Scientist: What is the target, and where does the binder sit?

Colleague: It is a bacterial type II toxin of the RelE/ParE family. The binder, a nanobody, lies against a helix, a neighbouring strand and the N-terminus. All structures and outcomes here are computed, not measured.

Scientist: The target sequence is MERLPKVVHNRISNRILSLENNPRPKGAKKLSARDEYRLRVGNYRILYTVSDSESAVTIIAVGHRREVYR

The starting nanobody, our first template, is QVQLVESGGGLVQAGGSLRLSCAASGRIDSLLGMGWFRQAQGKEREFVATISLIIDFTYYTNSVKGRFTISRDDATNTVYLQMNSLKPEDTAIYYCAAAKEFTLKLYSDASKYDYWGQGTQVTVSS

Numbering is sequential along each chain, and swaps are always in the binder. Do p.Leu53Phe and p.Lys105Arg together leave affinity intact?

Colleague: Yes, predicted affinity is intact, and the template stays. In CDR3, Arg105 adds a salt bridge and a backbone hydrogen bond to target Glu20. In CDR2, Phe53 only grazes target Met1, which leucine packed against, and binder Asn77 loses its bond to Met1. Gains and losses may cancel.

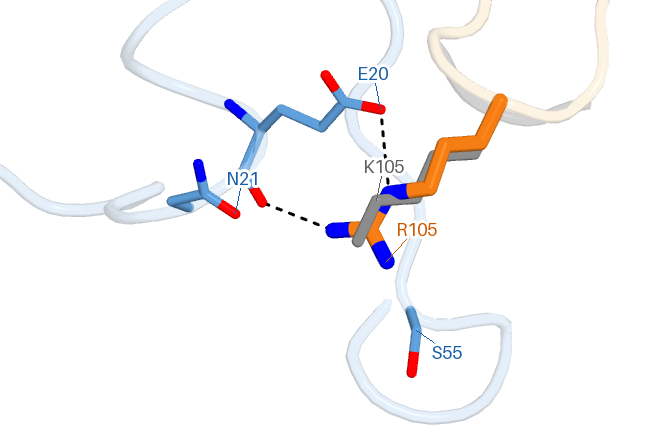
p.Lys105Arg near target Glu20, with the old side chain gray, the new one orange and target residues blue. The close-ups each come from a single predicted structure, whose polar contacts are dashed; only those that persist from model to model count as bonds in the text.

Scientist: Sort p.Leu104Arg: stronger binder, weaker binder or no change?

Colleague: Weaker binder, as predicted. Binder Leu104 packs against target Ile16, Glu20 and Val57, and pairs with Val57 backbone to backbone. Arginine forms a salt bridge with Glu20 but gives up Ile16 and Val57, apparently a poor trade in this largely hydrophobic spot.

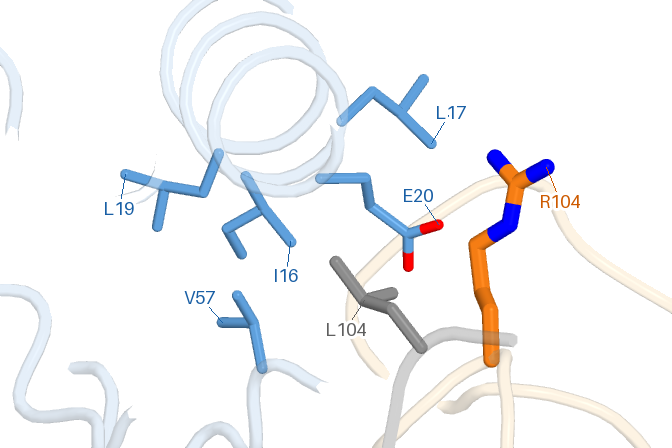
p.Leu104Arg among target Ile16, Glu20 and Val57.

Scientist: Does p.Thr103Val bring stronger binding than the template?

Colleague: No, predicted binding weakens. Valine resembles threonine in shape and packs on target Thr58, but lacks the hydroxyl to hydrogen-bond with it, which probably matters. The salt bridge from binder Asp74 to target Arg3 also goes.

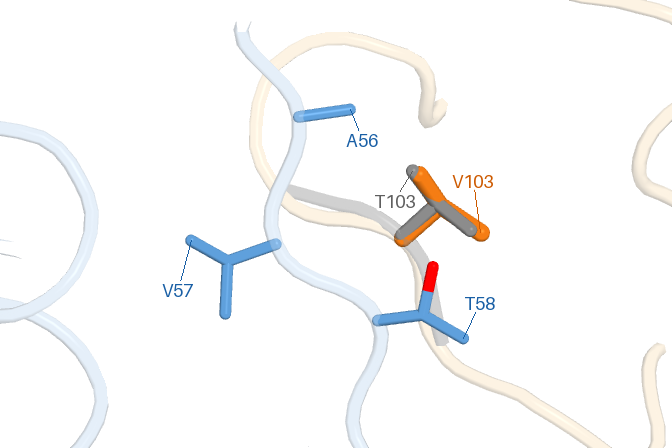
p.Thr103Val beside target Thr58.

Scientist: How does the candidate with p.Leu32Met and p.Leu106Arg fare?

Colleague: About equally in the model, so neither is kept. Position 32, in CDR1, slides its packing from target Ile59 and Ile60 to Ile60 and Ala61. Arg106 trades packing on target Glu54 and Ala56 for a bond to the Glu54 backbone, while binder Lys112 loses its salt bridge there.

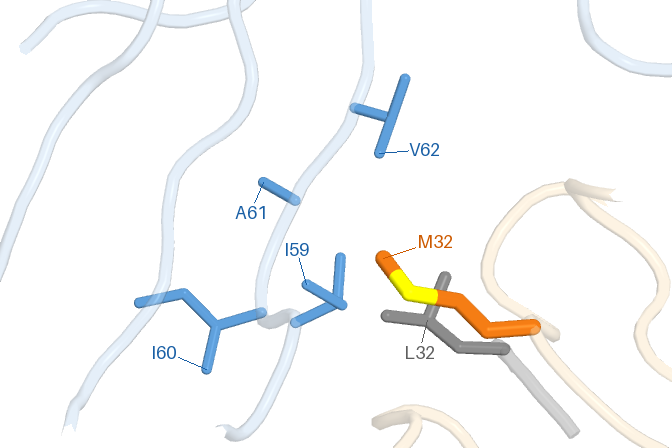
p.Leu32Met beside target Ile59, Ile60 and Ala61.

Scientist: Does p.Phe102Tyr tend to improve or spoil binding?

Colleague: It is predicted to do neither. Either residue pairs with target Ile59 through the backbone, which needs no side-chain hydroxyl. Binder Leu53 and Asn77 lose touch with target Met1, at no evident cost.

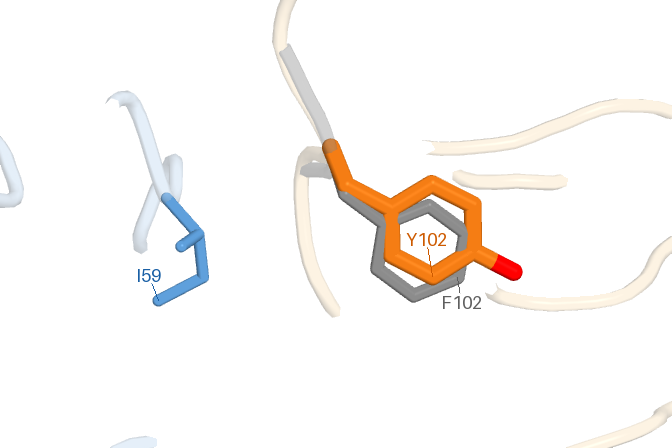
p.Phe102Tyr beside target Ile59.

Scientist: Is affinity intact with p.Leu32Arg and p.Ile55Leu?

Colleague: No, predicted affinity drops. Arg32 gives up target Ile59 and only brushes Ile60. Leu55, in CDR2, keeps target Ile16 and gains a backbone hydrogen bond to His9, but loses Ser13 and Leu17. The pose shifts too. Both swaps sacrifice hydrophobic packing, so neither can be singled out.

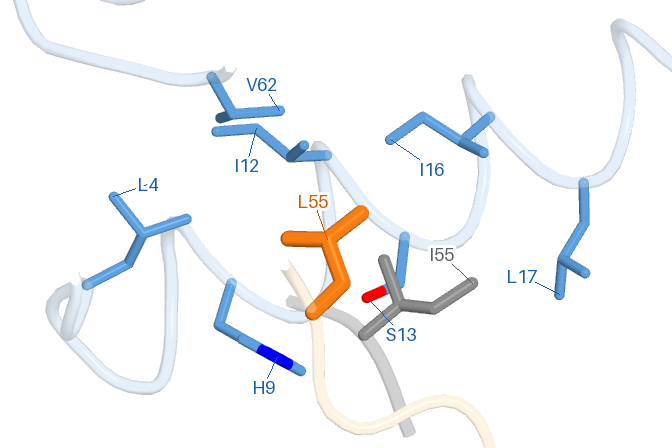
p.Ile55Leu among target His9, Ser13, Ile16 and Leu17.

Scientist: Which bin for p.Glu101Thr: stronger, weaker or unchanged?

Colleague: Stronger, by prediction, and it becomes the template. Both residues pack on target Thr58, so that contact doesn't explain the gain. Perhaps this stretch of strand prefers not to have a negative charge against it.

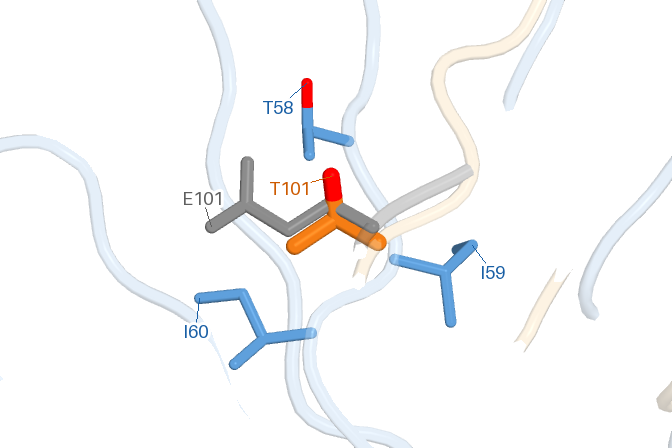
p.Glu101Thr beside target Thr58 and Ile60.

Scientist: Does p.Phe57Ala bind more strongly than this template?

Colleague: Yes, stronger binding is predicted, and the swap is kept. The CDR2 phenylalanine packed on target Leu17, whereas alanine makes no lasting contact, and binder Leu104 loses target Leu19. Lost contacts cannot account for a gain, though removing the ring might let the loop settle better.

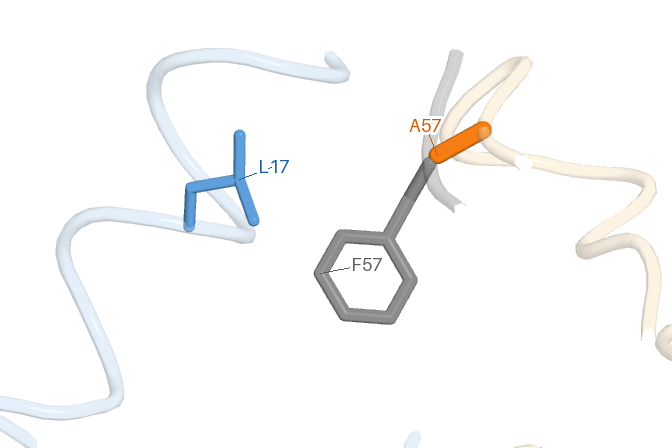
p.Phe57Ala near target Leu17.

Scientist: How does p.Phe102Tyr fare on the updated template?

Colleague: About equally again, in the prediction, and it is left out. Backbone pairing with target Ile59 persists. Binder Asn77 gains a bond to target Met1, while binder Leu32 loses target Ile60.

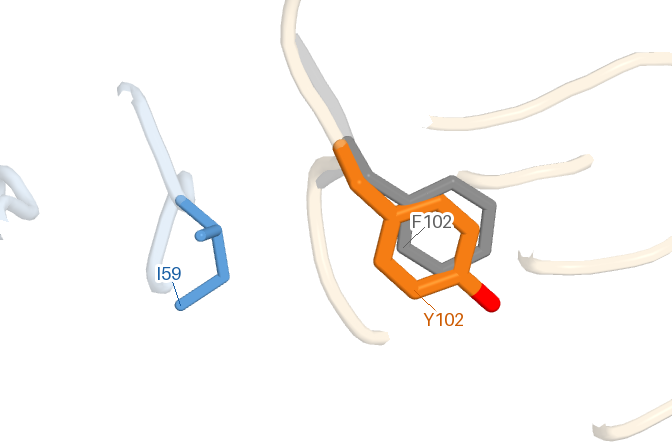
p.Phe102Tyr next to target Ile59.

Scientist: Do p.Leu32Phe, p.Phe102Ile, p.Thr103Ile and p.Leu104Phe together improve or spoil binding?

Colleague: They spoil predicted binding badly, leaving no reliable pose. The original residues all hold the target strand, from Val57 to Ile60. Added bulk and the lost hydroxyl at 103 could disturb that fit, but the four effects cannot be separated.

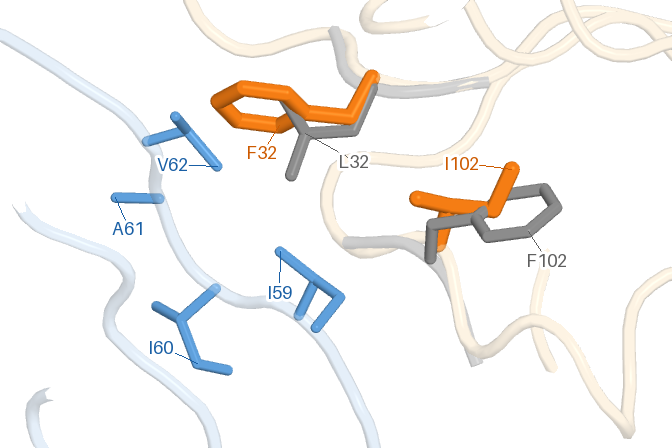
p.Leu32Phe and p.Phe102Ile laid onto the template's pose, near target Ile59 to Val62.

Scientist: Does p.Leu104Phe alone leave affinity intact?

Colleague: No, modelled affinity drops, though less severely. The ring keeps target Ile16, Glu20 and the Val57 backbone pairing, but packs on Ile59 instead of Val57. Binder Lys105, Leu106 and Lys112 all lose contacts. Since arginine also does worse, the spot seems to want leucine's shape as well as its hydrophobicity.

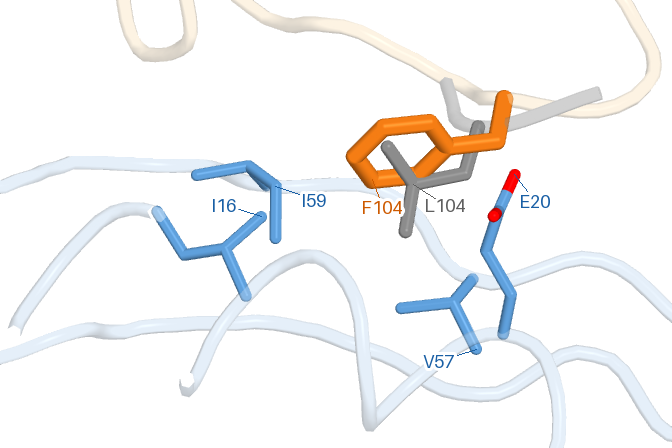
p.Leu104Phe among target Ile16, Glu20, Val57 and Ile59.

Scientist: Sort p.Leu106Met: stronger, weaker or no change?

Colleague: No predicted change, so leucine stays. It packs on target Glu54 and Ala56, while methionine merely skims Ala56. With the earlier arginine candidate also level, this packing looks dispensable.

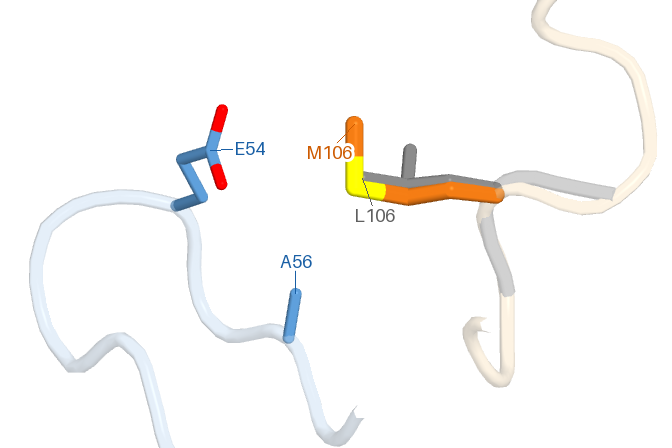
p.Leu106Met near target Glu54 and Ala56.

Scientist: Does p.Thr101Ile bring stronger binding?

Colleague: No, predicted binding weakens sharply, and no trustworthy pose emerges. The template's threonine packs on target Thr58 and Ile60. Isoleucine replaces its hydroxyl with a larger, nonpolar branch that may fit poorly, but there are no contacts to confirm that.

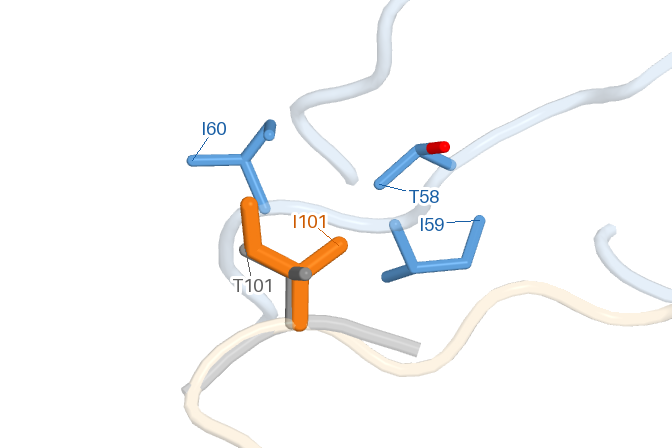
p.Thr101Ile laid onto the template's pose, beside target Thr58 and Ile60.

Scientist: And how does p.Thr101Arg fare?

Colleague: About equally by prediction, so threonine stays. Arginine keeps the packing on target Thr58 and Ile60, so size alone isn't isoleucine's problem. The position may favor polar side chains without negative charge.

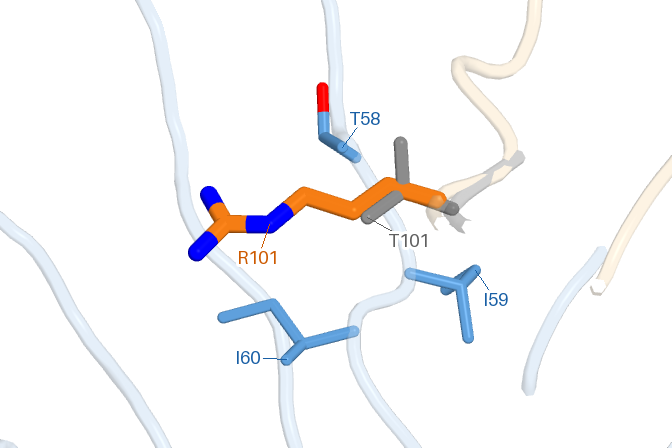
p.Thr101Arg beside target Thr58 and Ile60.

Scientist: Do p.Ser30Arg and p.Leu53Phe tend to improve or spoil binding?

Colleague: They improve predicted binding, and both enter the template. Neither position had a lasting contact in the previous one. Arg30, in CDR1, now reaches the backbone of target Arg70, and Phe53 packs on target Met1 and Glu2. Binder Leu31, Leu32 and Met34 also engage that N-terminus. Holding both ends of the target may help, but the credit can't be divided.

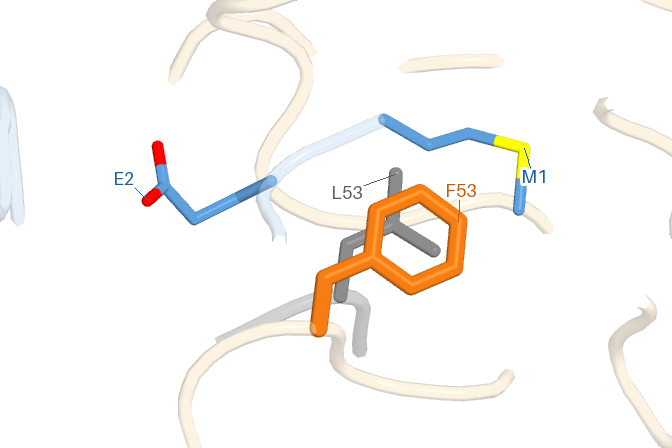
p.Leu53Phe beside target Met1 and Glu2.

Scientist: Is affinity intact with p.Asp29Ser, p.Ser52Val, p.Ala57Thr and p.Phe102Tyr?

Colleague: Predicted affinity actually increases, and all four are kept. Ser29 removes a negative charge that grazed target Glu2, possibly easing repulsion. Binder positions 52 and 57 make no lasting contact before or after, and Tyr102 keeps the pairing with target Ile59. Binder Phe53, Ile55 and Thr101 gain contacts with target His9, Ser13 and Ile60 respectively, while several with Glu2 go. No single swap can claim the gain.

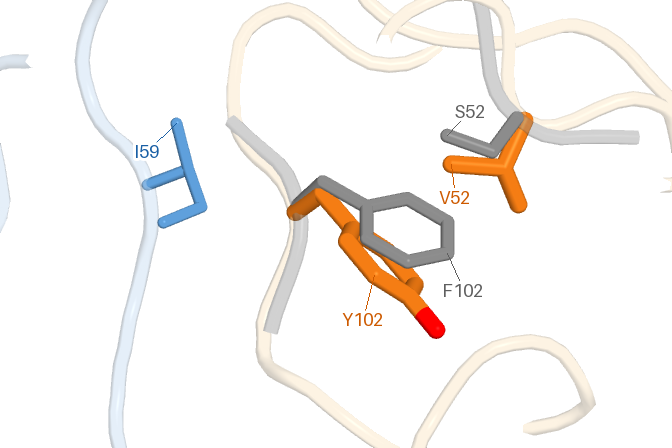
p.Phe102Tyr and p.Ser52Val, with target Ile59.

Scientist: Which design is best overall?

Colleague: That last candidate, predicted to bind far better than the start, with a confidently modelled interface. It carries p.Asp29Ser, p.Ser30Arg, p.Ser52Val, p.Leu53Phe, p.Phe57Thr, p.Glu101Thr and p.Phe102Tyr.

Its sequence is QVQLVESGGGLVQAGGSLRLSCAASGRISRLLGMGWFRQAQGKEREFVATIVFIIDTTYYTNSVKGRFTISRDDATNTVYLQMNSLKPEDTAIYYCAAAKTYTLKLYSDASKYDYWGQGTQVTVSS

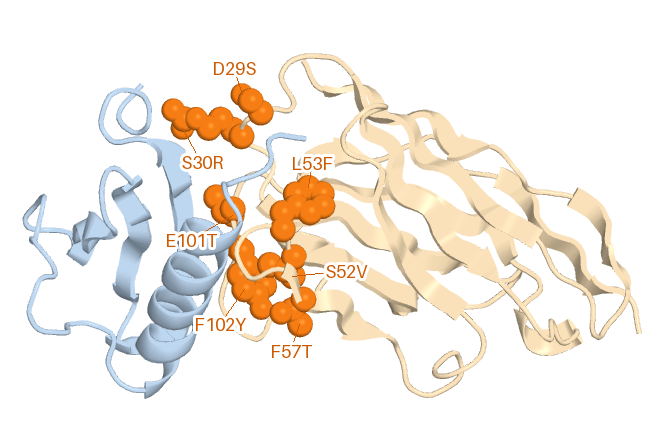
The final complex, with the target pale blue, the binder pale orange and side chains that differ from the start as orange spheres.

Scientist: So what does this target want from a binder?

Colleague: The predictions favor a CDR3 paired along the target strand, with binder 102 and 104 bonding to the backbones of Ile59 and Val57. That goes with phenylalanine or tyrosine at 102, threonine at 103 to bond with target Thr58, leucine at 104 between helix and strand, and threonine or arginine at 101.

Around this core, the best design has hydrophobic binder Leu32, Ile54 and Ile55 covering target Ile59, Ile16 and Leu17, and binder Phe53 on target Met1. Binder Arg30 bonds to the backbone of the target's tail, and salt bridges join binder Asp56, Asp74 and Lys105 to target Lys6, Arg3 and Glu20. Binder 57 seems better small, and 106 looks tolerant.

The predictions disfavor glutamate and especially isoleucine at 101, valine at 103, arginine or phenylalanine at 104, and Arg32 combined with Leu55.